The target is an OsmC family protein from an Anaerolineae bacterium.

Target sequence: MAKVSVTWQREDLLLEAENDTGNKIMLDSSASGVGKNRGARPLQLLLMGLAGCTSMDVISILKKMREPLEDFHVDVNAEQATEHPHVYTEIHVEYVITGDVKEESVQKAIRLSEERYCSANAMLRQAATITSSYRIIRPEPMPA

Starting nanobody, numbered sequentially along the chain: EVQLVESGGGLVQAGGSLRLSCVASGIDANVNHMAWYRQPPGNERDWVATIARSFINYADSVKGRFTVSRDNAKNTLYLQMNSLEPEDTATYYCWDTLKWIWGQGTLVTVSS

The two are predicted to dock like this:
């Protein structure tokens, strides 16, 4: 059973979200409205959940394949409908993998995450089109 | 089932230009969610550009020289390559970012 709580901070629309193990995330509206950008917008948490969920999968799978992963990040871009309630209609996940890794391993790790393991992807693809791509950055010999 | 066919590759001198095409065919084929990749001879496949409805991202190595466009009526994606360098020599592939389908590739050779 999963439990999260959201508590109004009694100032404009500032909210504090907390999970069942005491981790906290601040939520706010955008600076253009009544908000002051003191936290994420609530809808962005869906994209952060997707990015985090698949990142944990792909990192774990690449390490299990013994690929020499040096760095990893994911950029997520999404389009919203122009009419209320402005749902995400398209979501693109760009995987950026740094290391002398095999392209085949990267493709397999991402497909396993997207098709088998990533619960956030499975939920969100019911409501939006999810696309993905990857790029592999080969290590440079002179990091300084 | 979607199929992607690249064309327009060939031999070009450094500093020259070339335009590649990728035609999508089959049931529900479209070019809304695509990418360009390239594979230099003897090397791994490298990302070139990602194309979605609202944005296009380019690899740093091609920014300002390559431009992606599409013609939705013809289900065709284009890659305009200007100021070509010998390092741009590769087989160029289009790729469907939704269905994860590769084209067969088209060879571009840039001579000094």

All structures and binding outcomes here are computer predictions, not measurements.

## Mutant 1: position 54

Changing S to P at position 54, in CDR2, likely weakens engagement with the target. Serine hydrogen-bonds to target E79 through both side chain and backbone, whereas proline only rests against it. With neither a hydroxyl nor a backbone NH, proline has nothing to donate to the carboxylate, which probably explains the loss.

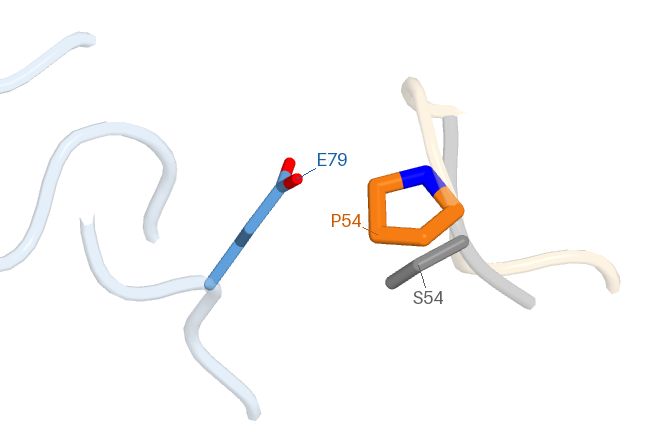
S to P at position 54 beside target E79, with the old side chain gray, the new one orange and target residues blue. These views use one predicted model apiece and draw its polar contacts as dashes; the description keeps to bonds found in a majority of the models.

## Mutant 2: position 98

With L to S at position 98, in CDR3, the complex is predicted to be less tight than with the parent sequence. Leucine lies across the target's strand residues T129 and T131, while serine only grazes T131 and seems too small to cover them. Binder Y37 also loses its packing against target Y134.

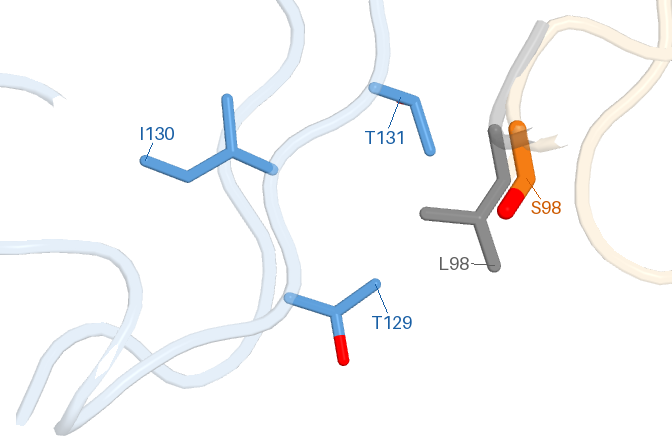
L to S at position 98, with target T129, I130 and T131.

## Mutant 3: position 98

Between the parent sequence and the mutant with L to I at position 98, the parent is the better predicted binder by far. The mutant cannot be placed reliably on the target, so there are no contacts to compare. Isoleucine is similarly hydrophobic, so its branch next to the backbone may be the problem.

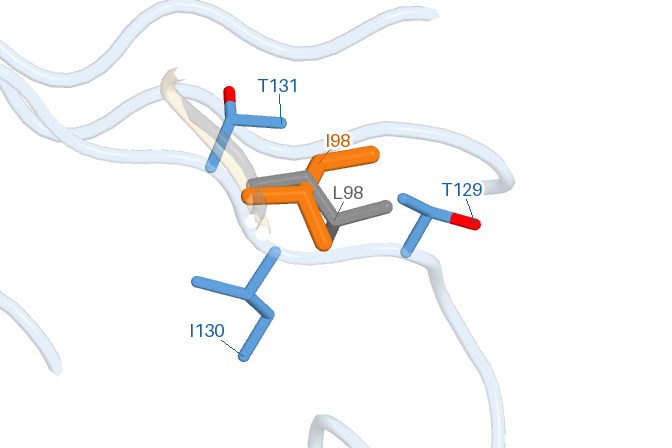
L to I at position 98, with target T129, I130 and T131.

## Mutant 4: position 53

Changing R to G at position 53, in CDR2, helps predicted binding. Arginine's salt bridge to target E90 disappears, and glycine merely brushes target E79. Its neighbors gain, however: binder A52 meets target H92, and binder F55 and N57 reach target E94, the latter with a hydrogen bond. Glycine probably lets the loop settle better against the sheet. This mutant becomes the parent sequence.

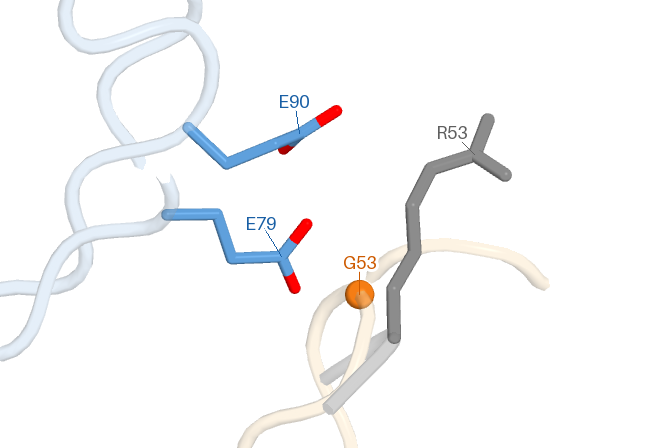
R to G at position 53, with target E79 and E90.

## Mutant 5: position 100

With W to Y at position 100, in CDR3, engagement likely falls sharply. Tryptophan lies against Q107 and I110 on a target helix. Tyrosine leaves them to contact R111 and hydrogen-bond to E114, keeping a bond to target S132. In this setting, the new polar contact apparently cannot replace the larger ring's packing.

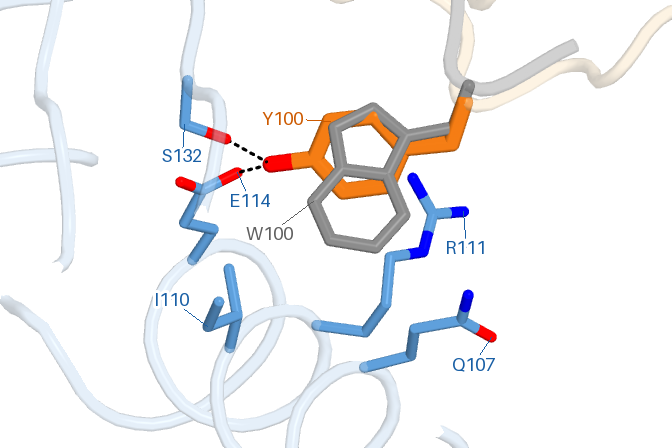
W to Y at position 100, with target Q107, I110, R111, E114 and S132.

## Mutant 6: position 50

The mutant with T to V at position 50, in CDR2, is modelled to form a tighter complex than the parent sequence. Both residues sit against target H92, but valine gives up the hydrogen bond to target S133. Swapping a hydroxyl for a methyl preserves the shape, so this spot probably favors nonpolar packing over that bond. The valine is carried forward.

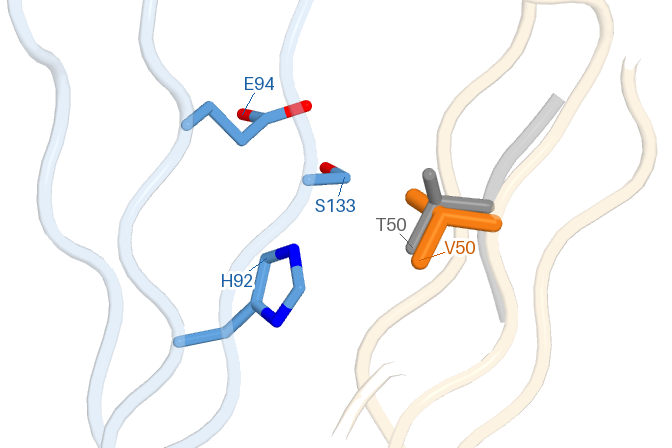
T to V at position 50, with target H92, E94 and S133.

## Mutant 7: position 55

Against the mutant with F to M at position 55, in CDR2, the parent sequence is much the better predicted binder. Phenylalanine spans target N77, H92 and E94, whereas methionine shifts to N77, A78 and E79. Binder N57 also loses its bond to E94. A flexible chain seems a poor substitute for a flat ring bridging two strands.

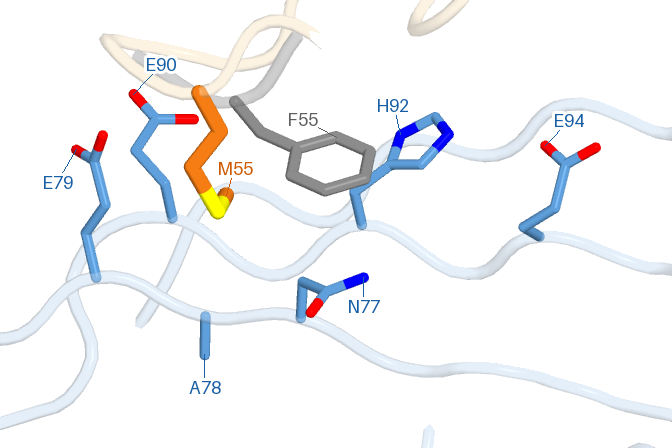
F to M at position 55, with target N77, A78, E79, H92 and E94.

## Mutant 8: position 100

Changing W to R at position 100 hurts predicted binding. Arginine forms salt bridges with target E114 and E115 but abandons tryptophan's packing on Q107, I110 and R111. The charges match, yet such pairs must compete with water and may be worth less than the ring's contacts.

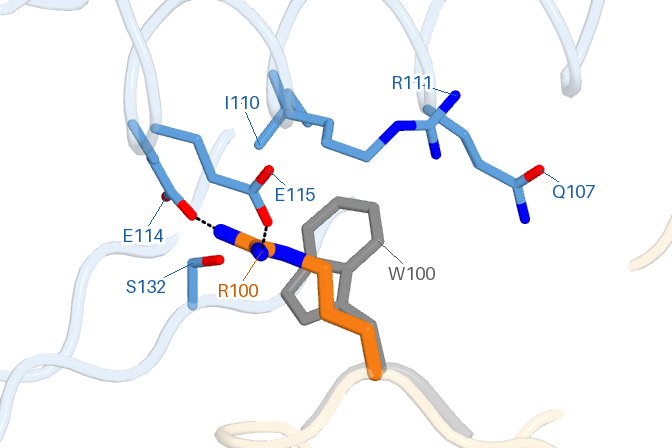
W to R at position 100, with target Q107, I110, R111, E114 and E115.

## Mutant 9: position 100

With W to T at position 100, engagement likely drops steeply. No dependable bound arrangement emerges. Threonine is presumably too short to reach the stretch of target helix that tryptophan covers.

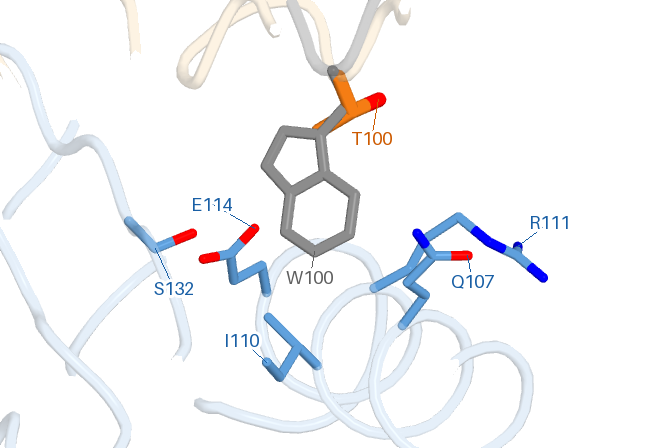
W to T at position 100, with target Q107, I110 and R111.

## Mutant 10: position 98

Changing L to R at position 98 gives a complex expected to be looser than the parent's. Arginine touches target T129 and T131 just as leucine does, so the contacts alone don't explain the result. Placing a charge there without a partner may carry a cost.

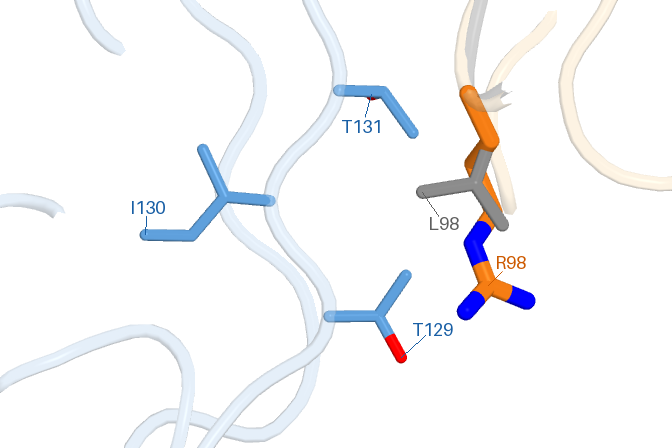
L to R at position 98, with target T129, I130 and T131.

## Mutant 11: position 33

Of the parent sequence and the mutant with H to Q at position 33, in CDR1, the parent is predicted to bind far better. Histidine hydrogen-bonds to target E90 and packs against E90, T129 and T131. Glutamine keeps only T131, and binder F55 slips off target E94. The rigid ring probably combines bonding and packing in a way the amide cannot.

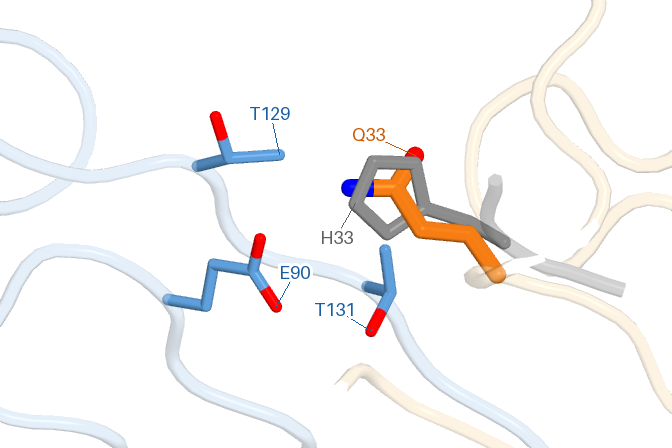
H to Q at position 33, with target E90, T129 and T131.

## Mutant 12: positions 32, 95 and 100

Together, N to K at position 32, W to Y at position 95 and W to Y at position 100 help predicted binding. Position 32, in CDR1, has no lasting target contact either way. In CDR3, W95 covers target S132, S133 and Y134, while Y95 only skims S132, and binder W102 now meets Y134. Binder Y100 leaves target Q107 and I110, lying against R111 and E115 and hydrogen-bonding to E114.

Tyrosine at 100 fared badly alone in an earlier parent, so its value seems to depend on context. The smaller ring at 95 may allow repacking, but no single mutation can be credited. All three enter the parent sequence.

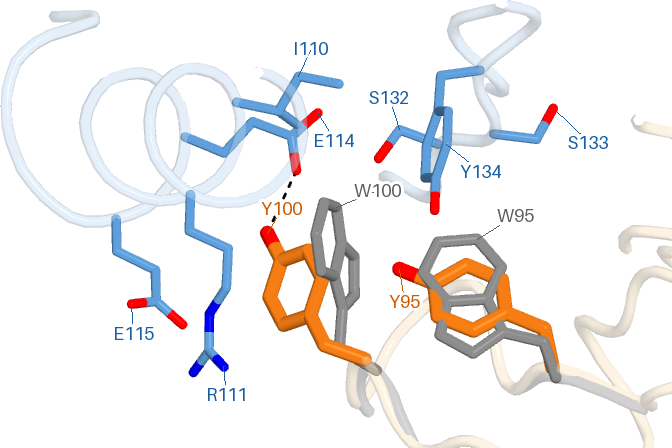
W to Y at positions 95 and 100, with target R111, E114, E115, S132, S133 and Y134.

## Mutant 13: positions 53, 55 and 57

With G to L at position 53, F to Y at position 55 and N to D at position 57, engagement likely weakens greatly. Binder L53 meets target E90, and Y55 gains hydrogen bonds to target N77 and E79 but leaves E94. Binder D57 loses asparagine's bond to E94, and A52 comes off target H92. Repulsion between D57 and E94 is plausible, as is crowding by leucine, but their effects cannot be separated.

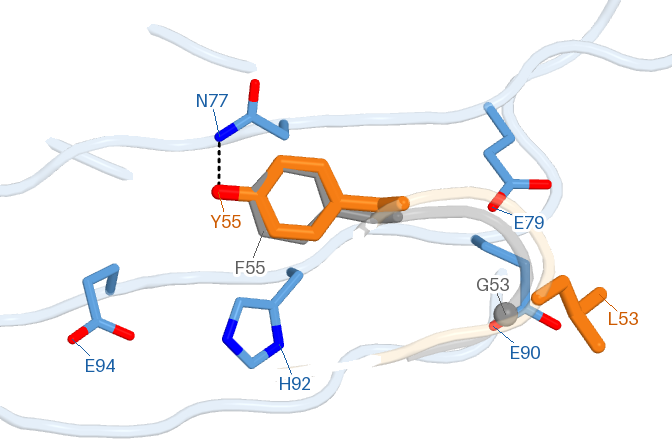
G to L at position 53 and F to Y at position 55, with target N77, E79, E90, H92 and E94.

## Mutant 14: position 97

The complex with T to I at position 97, in CDR3, is predicted to be far less tight than the parent's. Threonine sits against target H92 and S132 and makes a backbone-to-backbone hydrogen bond with S132. Isoleucine contacts only target T131, and binder Y100 and W102 lose packing too. The extra bulk probably pushes CDR3 away from the strand.

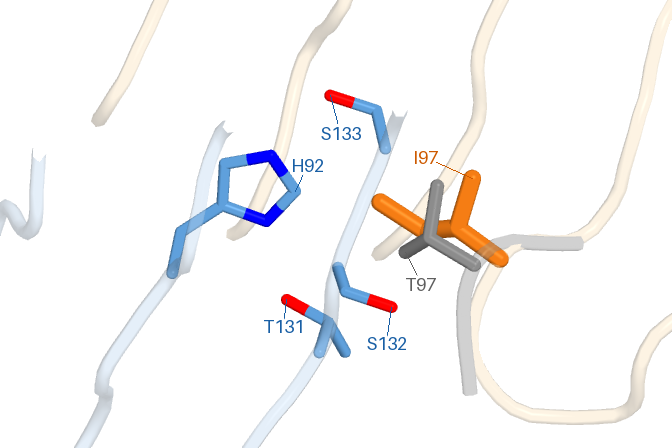
T to I at position 97, with target H92, T131 and S132.

## Mutant 15: position 55

Compared with the mutant carrying F to L at position 55, the parent sequence is the better predicted binder. Leucine keeps target N77 and H92 but misses E94, and binder N57 again loses its bond there. Hydrophobicity without phenylalanine's reach appears insufficient.

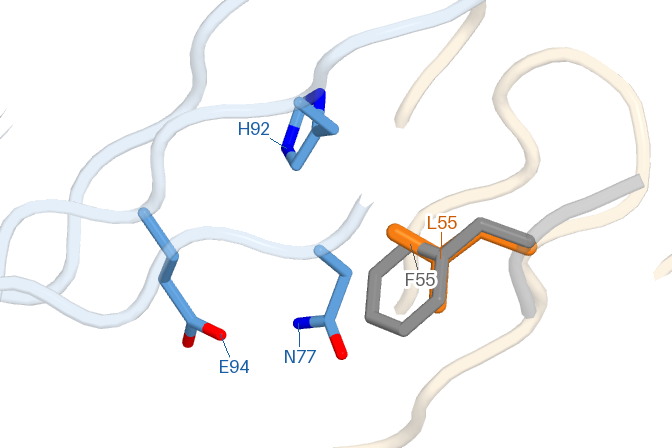
F to L at position 55, with target N77, H92 and E94.

## Mutant 16: position 50

Changing V to L at position 50 hurts predicted binding. Leucine still touches target H92, but binder F55 loses that contact, and binder H33 and Y100 each lose one as well. The pocket seems sized for valine, with an extra carbon displacing the neighbors.

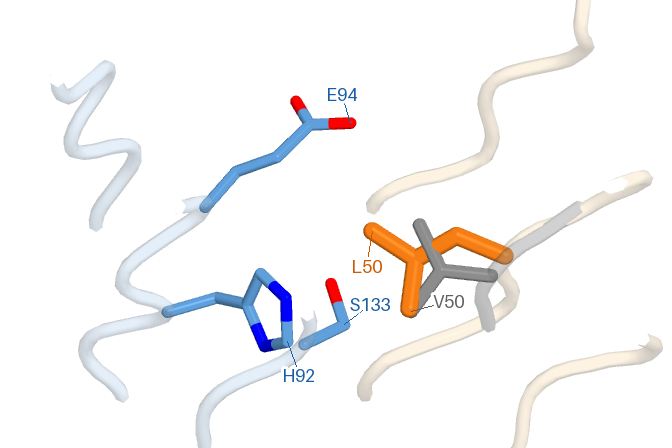
V to L at position 50, with target H92, E94 and S133.

## Mutant 17: position 97

With T to N at position 97, engagement likely declines sharply. Asparagine keeps target H92 and S132 and adds T131, but the backbone hydrogen bond to S132 is gone. Isoleucine loses the same bond, which suggests that threonine's fit holds the main chain in place.

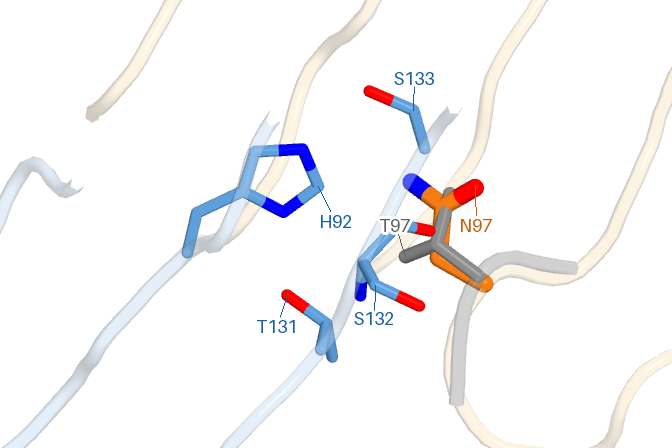
T to N at position 97, with target H92, T131 and S132.

## Mutant 18: positions 55, 57 and 95

Combining F to H at position 55, N to T at position 57 and Y to F at position 95 gives a much looser predicted complex than the parent's. Binder H55 gives up target N77, H92 and E94 and only brushes E79, while T57 makes no bond to E94. Binder F95 skims target S132 as tyrosine does, and Y100 moves from E114 and E115 to I110 and S132. The loss of CDR2 contacts is a likely cause, though no mutation is isolated.

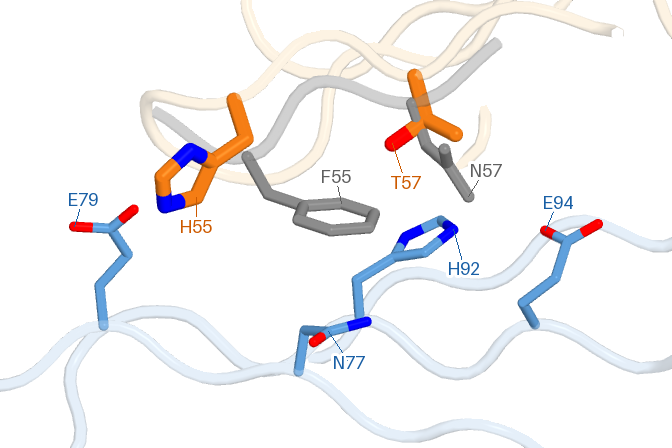
F to H at position 55 and N to T at position 57, with target N77, E79, H92 and E94.

## The final design

Mutant 12 is the best overall, with a confidently modelled interface and far better predicted binding than the start. It carries R to G at position 53, T to V at 50, N to K at 32, and W to Y at 95 and 100.

Final sequence: EVQLVESGGGLVQAGGSLRLSCVASGIDANVKHMAWYRQPPGNERDWVAVIAGSFINYADSVKGRFTVSRDNAKNTLYLQMNSLEPEDTATYYCYDTLKYIWGQGTLVTVSS

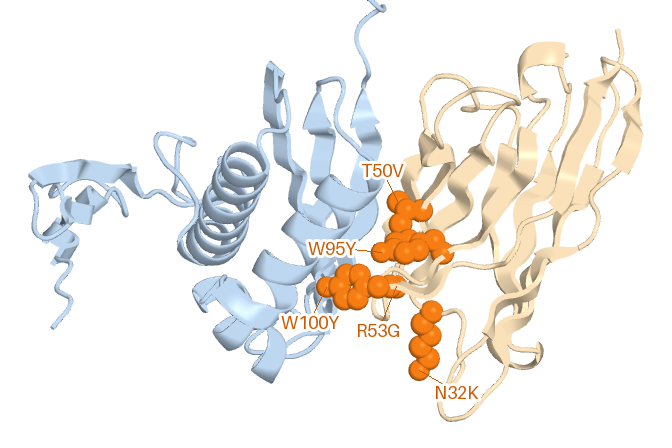
The final complex, with the target pale blue, the binder pale orange and side chains that differ from the start as orange spheres.

## What the target wants

The predictions favor close packing on the target's sheet around H92. On the binder, that means a small nonpolar valine at 50, phenylalanine at 55, and glycine at 53 in preference to a salt-bridging arginine. The acidic residues nearby take neutral hydrogen bonds, with binder H33 pairing with target E90, S54 with E79 and N57 with E94.

In CDR3, the predictions favor T97, with its backbone bond to target S132, and L98 across target T129 and T131. Position 100 suits an aromatic ring against the helix: tryptophan, or tyrosine in the context of the final design. The binder's framework adds salt bridges from E44 to target R138 and from R45 to target E103, and Y37 contacts target Y134, though these positions were never varied.

The changes to avoid are extra bulk at 50 or 97, proline at 54, loss of the ring at 33, 55 or 100, and even a close substitute for leucine at 98. A new salt bridge or hydrogen bond is not expected to pay if it costs the surrounding packing.